Student: A tryptophan, the only one in this TerB family tellurite resistance protein from a Myxococcales bacterium, sits at the binding site. The target reads: MDAKLATCLLYTKVLTADGMMTENERAFLEQAMKHHGLTAEDRQKVLDLEGWDRAESALKSLDRESKERIVADLLDAASADGRLSPLEVATVKAIARDLGVET

The starting minibinder reads: SRRERLYAYLRQKEEIAREALREYNEETDEKERRGEITRRIAEVLKEQFREYIKESYERFKEYIEALIARQ

Backbone model:
Amino acid sequence: MDAKLATCLLYTKVLTADGMMTENERAFLEQAMKHHGLTAEDRQKVLDLEGWDRAESALKSLDRESKERIVADLLDAASADGRLSPLEVATVKAIARDLGVET
Amino acid sequence: SRRERLYAYLRQKEEIAREALREYNEETDEKERRGEITRRIAEVLKEQFREYIKESYERFKEYIEALIARQ
């Protein structure tokens, strides 16, 4: 699994922490997928949650600085409206633990 | 199967939600002990968060079921 695809799958975990993605959260995800340069095929995999159970594993080989940057980006996504919900925090903590960069 | 994997994602969400509820209740109780909120307010906040968690899980379940139905 490509690292860009895996990173975008992690965004879906955070953006669905409070349930189904809102229109604003879906727009954020679309911009993130464009920024990471996903193909149309990989974009559809993200939307279908294809590989959701393998996303963290695909990123474990990255160095610690790269993993910490990904976690910081996930926190930024979760706090886009200026507030972090407890479910968003719990979701990011679970991801950080799986990546081995738990704070 | 794809269906089995998608339902396994619901279990993962449930585990995360259970941890979040525990932490939220502990934080809310600590605020009460410090006198920042009354006992009545603390109980309302915990009940509201429990309901929010249930609603969030049900909305995610609907999303998963829609994915299952789409081939």

How does it meet that tryptophan?

Tutor: Binder Tyr9 and Lys13 on helix 1, and Phe60 on helix 2, lie against target Trp52. The structures, and every verdict on whether binding improves, weakens or holds, come from computation rather than measurement. Each trial is compared with the incumbent, the best design so far.

Student: Take Arg5His/Arg59His/Tyr63Met on helices 1 and 2. Arg5 grazes target Asp53, Arg59 hydrogen-bonds to target Asp18's backbone, and Tyr63 contacts target Thr16, Met20, Leu49 and Leu47's backbone.

Tutor: It ranks far lower, with no reliable placement. Neither histidine nor methionine is likely to reproduce those hydrogen bonds, but no single substitution can be blamed.

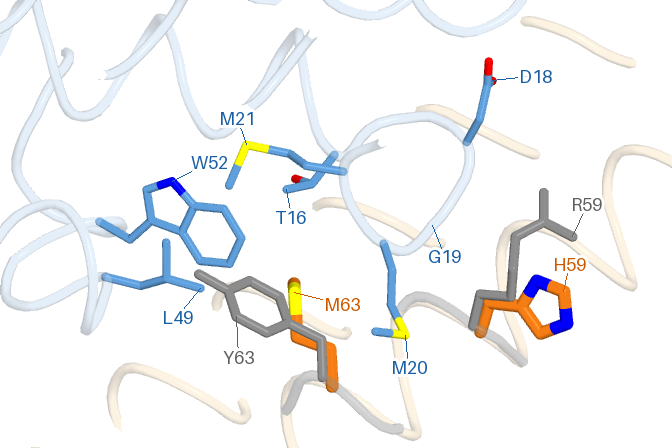
Tyr63Met and Arg59His near target Thr16, Asp18 and Leu49, with old side chains gray, new ones orange and target residues blue. Here and below, any dashes link polar atoms that lie close in one sampled model; a bond that most other predictions lack is treated as absent in the text.

Student: And Gln12Leu/Tyr52Phe/Ile53Leu? Gln12 hydrogen-bonds to target Lys13 and Tyr52 to target Asp18, while Tyr52 and Ile53 touch target Leu87.

Tutor: This ranks lower, and its pose is uncertain. Removing polar groups beside charged partners may contribute.

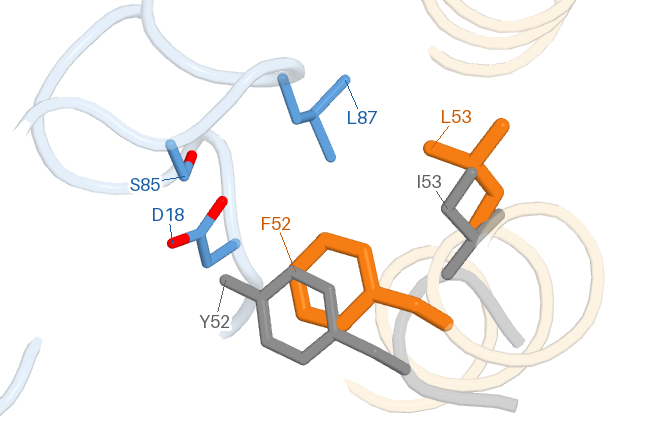
Tyr52Phe and Ile53Leu near target Asp18, Ser85 and Leu87.

Student: What about Phe49Tyr? That helix 2 ring rests on target Pro86.

Tutor: It ranks lower. Only a hydroxyl is added, and without a dependable pose the cause is unclear.

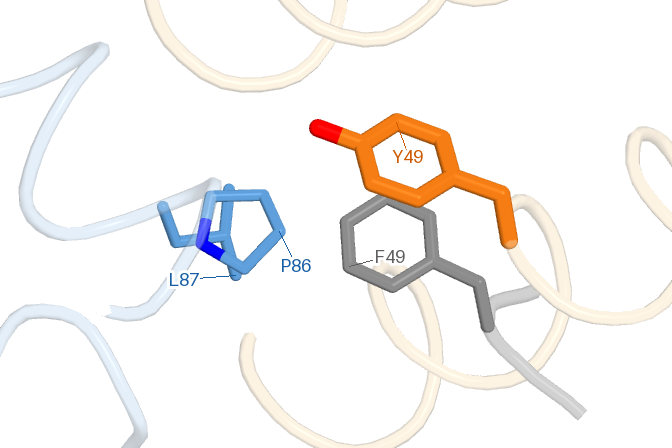
Phe49Tyr beside target Pro86 and Leu87.

Student: Tyr24 on helix 1 also touches target Pro86. How does Tyr24Phe fare?

Tutor: The ranking hardly moves. Phe24 makes no lasting target contact, which suggests this touch is dispensable.

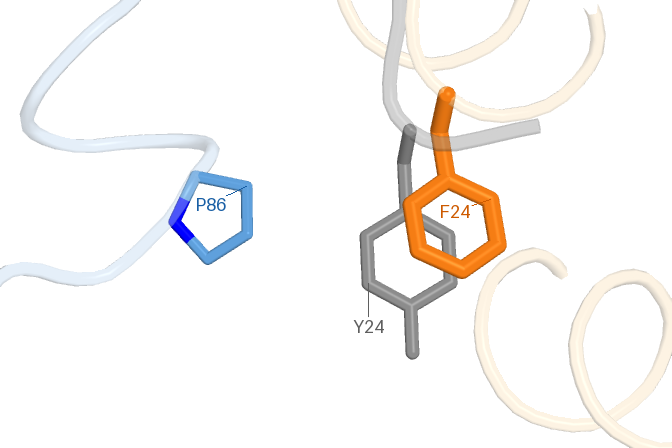
Tyr24Phe near target Pro86.

Student: Glu19 on helix 1 forms a salt bridge with target Arg97. What of Glu19Gln?

Tutor: It ranks about level, so the incumbent stays. The bridge disappears, while binder Tyr52 gains a hydrogen bond to target Ser85. The bridge may be worth little, or its loss offset.

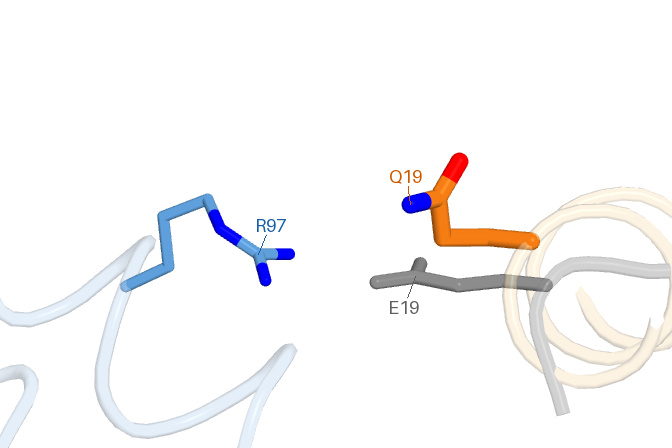
Glu19Gln near target Arg97.

Student: And Gln12Glu, where the glutamine hydrogen-bonds to target Lys13?

Tutor: That ranks far higher and becomes the incumbent. Glu12 forms a salt bridge with the lysine. An acid plausibly suits that positive neighbor, despite target Glu56 nearby.

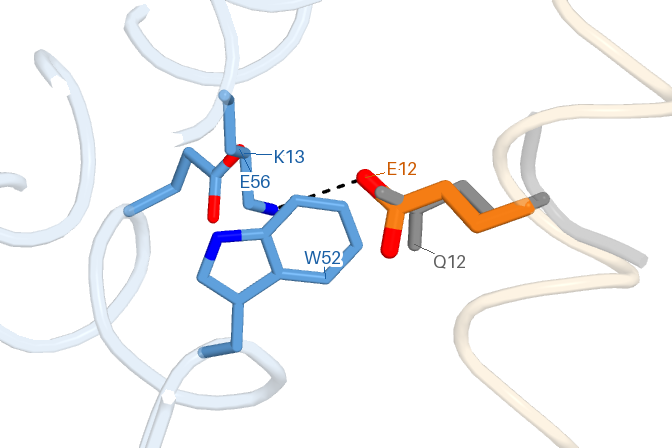
Gln12Glu among target Lys13, Trp52 and Glu56.

Student: Consider Tyr9Trp/Lys13Tyr/Glu19Tyr. Tyr9 contacts target Leu49, Trp52 and Asp53. Binder Lys13 touches target Trp52 and hydrogen-bonds to target Thr16 and Lys13's backbone. Glu19 pairs with target Arg97.

Tutor: The design ranks far lower, and no trustworthy pose emerges. Larger rings may crowd the area around target Trp52.

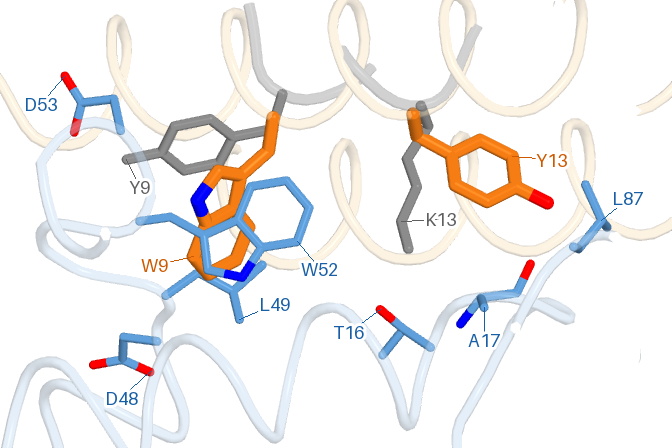
Tyr9Trp and Lys13Tyr, laid onto the earlier pose, near target Thr16, Leu49 and Trp52.

Student: What about Ala17Val/Arg59Lys/Tyr63Arg? Ala17 on helix 1 brushes target Leu87, Arg59 contacts target Asp18 and Gly19, and Tyr63 meets target Leu47 and Leu49.

Tutor: Far lower, with its position unresolved. A charge replacing the ring beside target Leu49 could be costly, though either accompanying substitution might be too.

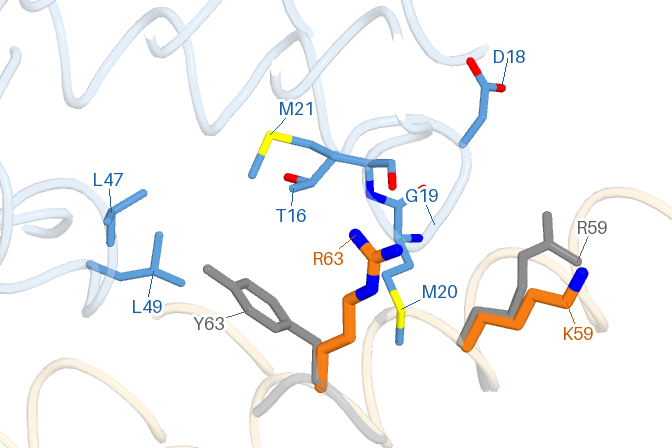
Tyr63Arg and Arg59Lys, laid onto the earlier pose, near target Asp18, Leu47 and Leu49.

Student: And Lys13Leu/Arg59Leu/Tyr63Trp? The old side chains hydrogen-bond to target Thr16, Asp18 and Leu47, respectively.

Tutor: This ranks far lower too, without a credible pose. Leucine side chains cannot make hydrogen bonds, and tryptophan needs more room, so several causes are possible.

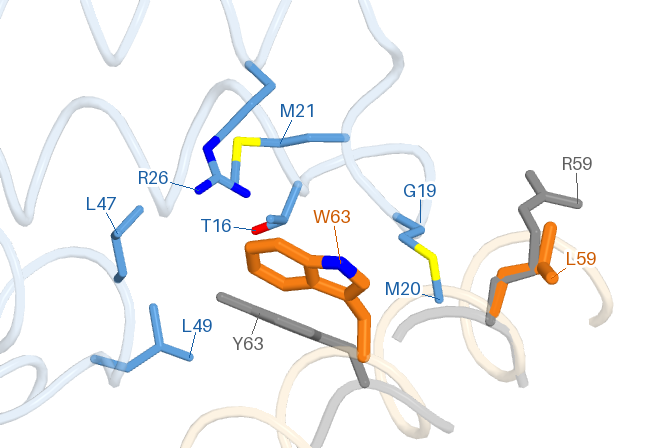
Tyr63Trp and Arg59Leu, laid onto the earlier pose, near target Gly19, Met20 and Leu49.

Student: Binder Tyr52 hydrogen-bonds to target Asp18 and leans on target Leu87. What does Tyr52Asp do?

Tutor: It ranks higher and is carried forward. The binder shifts, and Asp52 touches target Pro86. Binder Arg5 reaches target Leu49's backbone and Glu50, and binder Lys13 meets target Ala17 but releases Thr16's backbone. Tyr9 leaves target Asp53. Dropping the ring may allow a better overall seating.

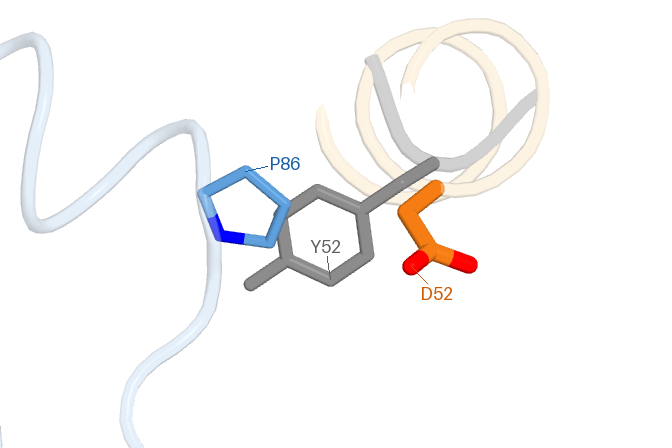
Tyr52Asp near target Pro86, with the old binder laid onto the new pose.

Student: Then Lys13Met/Ile16Val/Asp52Leu? Binder Lys13 now touches target Ala17 and Leu87 and hydrogen-bonds to target Thr91 and Lys13's backbone. Ile16 on helix 1 covers target Ala90 and Ala94, and Asp52 touches target Pro86.

Tutor: That combination ranks lower. Met13 keeps the nonpolar contacts without the hydrogen bonds, Val16 reaches only target Ala90, and Leu52 still meets target Pro86. Arg5 and Tyr9 also release target Leu49's backbone. Lost polar anchoring may outweigh the new contacts of Tyr9 with target Lys13 and Glu12 with target Trp52.

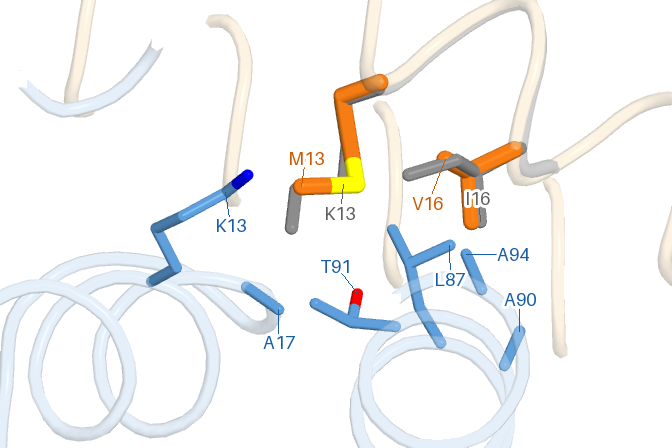
Lys13Met and Ile16Val near target Ala17, Ala90, Thr91 and Ala94.

Student: How about Tyr9Lys/Ile16Leu/Arg59Gln? Tyr9 lies against target Leu49 and Trp52, bonding to Leu49's backbone. Ile16 covers target Ala90 and Ala94, and Arg59 now has a salt bridge with target Asp18.

Tutor: The result ranks far lower. Lys9 keeps the packing but not the bond, Leu16 trades target Ala94 for Thr91, and Gln59 only skims target Asp18 and Gly19. Arg5 also lets go, so a looser hold on the target's Leu49 loop is one possible cause.

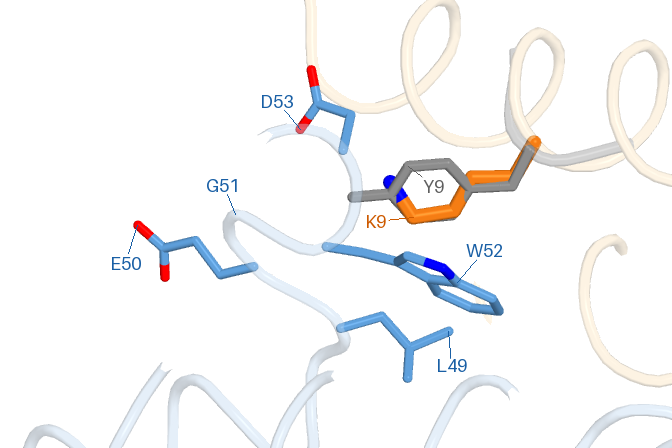
Tyr9Lys beside target Leu49, Gly51 and Trp52.

Student: On helix 2, take Phe49Tyr/Ser56Asn/Leu67Lys. Phe49 rests on target Pro86, Ser56 hydrogen-bonds to target Asp18 and touches target Leu87, and Leu67 grazes target Leu49.

Tutor: It ranks higher, giving a new incumbent. Tyr49 stays on target Pro86, Asn56 touches target Asp18 and bonds to target Leu87's backbone, and Lys67 lies along target Leu49. Arg5 and Tyr9 add bonds to the backbone of target Asp48 and Gly51, respectively, perhaps compensating for Arg59 leaving target Asp18. Phe49Tyr alone ranked lower earlier, so its companions or the shifted pose may matter.

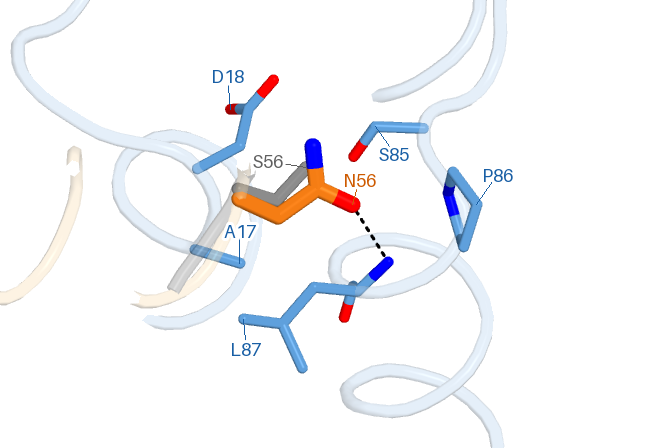
Ser56Asn near target Asp18, Pro86 and Leu87.

Student: What about Glu12Asp/Leu21Val/Ile41Glu? Glu12 pairs with target Lys13 but sits near target Asp53, Glu56 and Asp98. Leu21 on helix 1 and Ile41 on helix 2 make no steady target contact.

Tutor: This ranks higher, and all three are kept. Asp12 loses the salt bridge, but of those acids only target Asp53 remains close. Less repulsion might help, though Val21 and Glu41, still off the interface, could act through the fold. Binder Asp52 also leaves target Pro86.

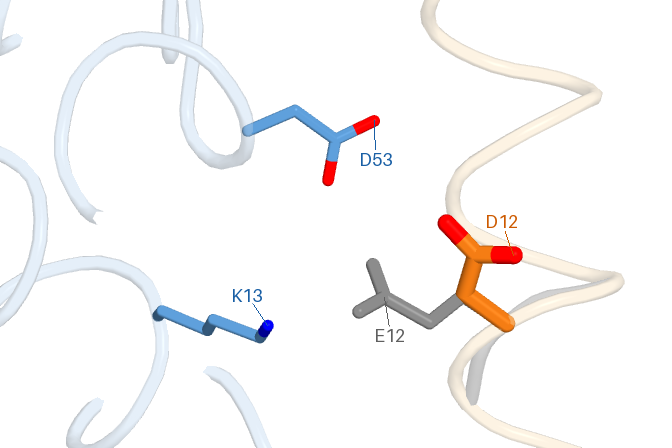
Glu12Asp near target Lys13 and Asp53.

Student: Tyr63 now lies over target Thr16, Gly19 and Met20. And Tyr63Phe?

Tutor: It ranks about the same, leaving the incumbent in place. Phe63 keeps those contacts and adds target Leu49, while binder Glu23 pairs with target Lys93. The hydroxyl seems unnecessary in this pose.

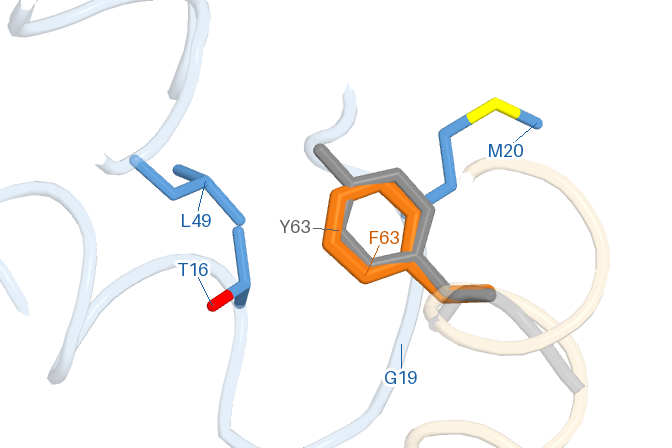
Tyr63Phe against target Thr16, Gly19, Met20 and Leu49.

Student: And Ala17Met, where the alanine just brushes target Leu87?

Tutor: That ranks far lower. Met17 makes hardly any target contact either. Glu19 regains target Arg97, but Arg5 and Tyr9 lose backbone bonds to target Leu49, Gly51 and Trp52. The extra bulk may disturb how helix 1 sits.

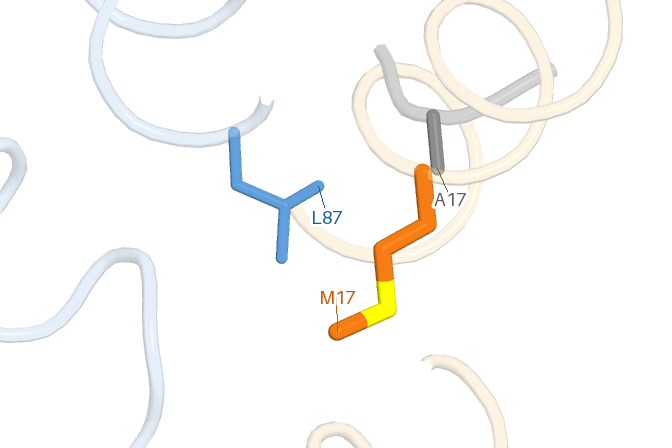
Ala17Met near target Leu87.

Student: Which design is best overall?

Tutor: The one carrying Gln12Asp/Leu21Val/Ile41Glu/Phe49Tyr/Tyr52Asp/Ser56Asn/Leu67Lys. It ranks far higher than the start in predicted binding, with a confidently modelled interface: SRRERLYAYLRDKEEIAREAVREYNEETDEKERRGEITRREAEVLKEQYREDIKENYERFKEYIEAKIARQ

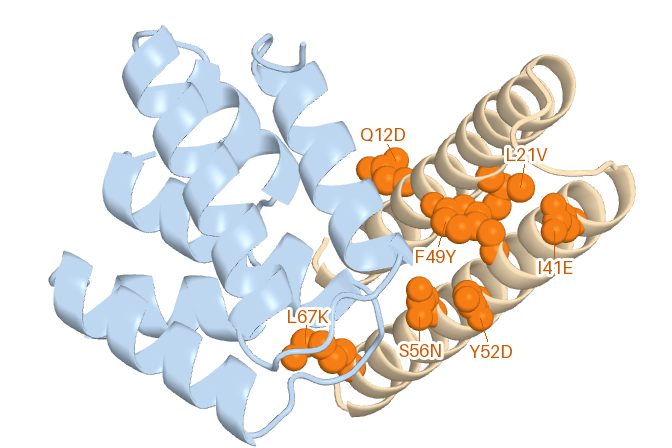
The final complex, with the target pale blue, the binder pale orange and side chains differing from the start as orange spheres.

Student: What does this target want from a binder?

Tutor: The predictions favor Arg5 and Tyr9 bonding to the target backbone from Asp48 to Trp52, with aromatic rings at binder positions 9 and 60 against target Trp52. Position 63 takes tyrosine or phenylalanine over target Thr16 and Met20. Binder Lys13 supplies both a nonpolar stem and a tip that bonds to target Thr91, and Ile16 covers target Ala90 and Ala94. Tyr49, Ile53 and Asn56 surround target Pro86 and Leu87. Several of these preferences rest on contacts or grouped substitutions alone.

Single substitutions favor an acid at binder position 12, aspartate over tyrosine at 52, and alanine over methionine at 17. The predictions argue against bulk at 17 and against combinations that strip the hydrogen bonds of binder positions 5, 9 and 13.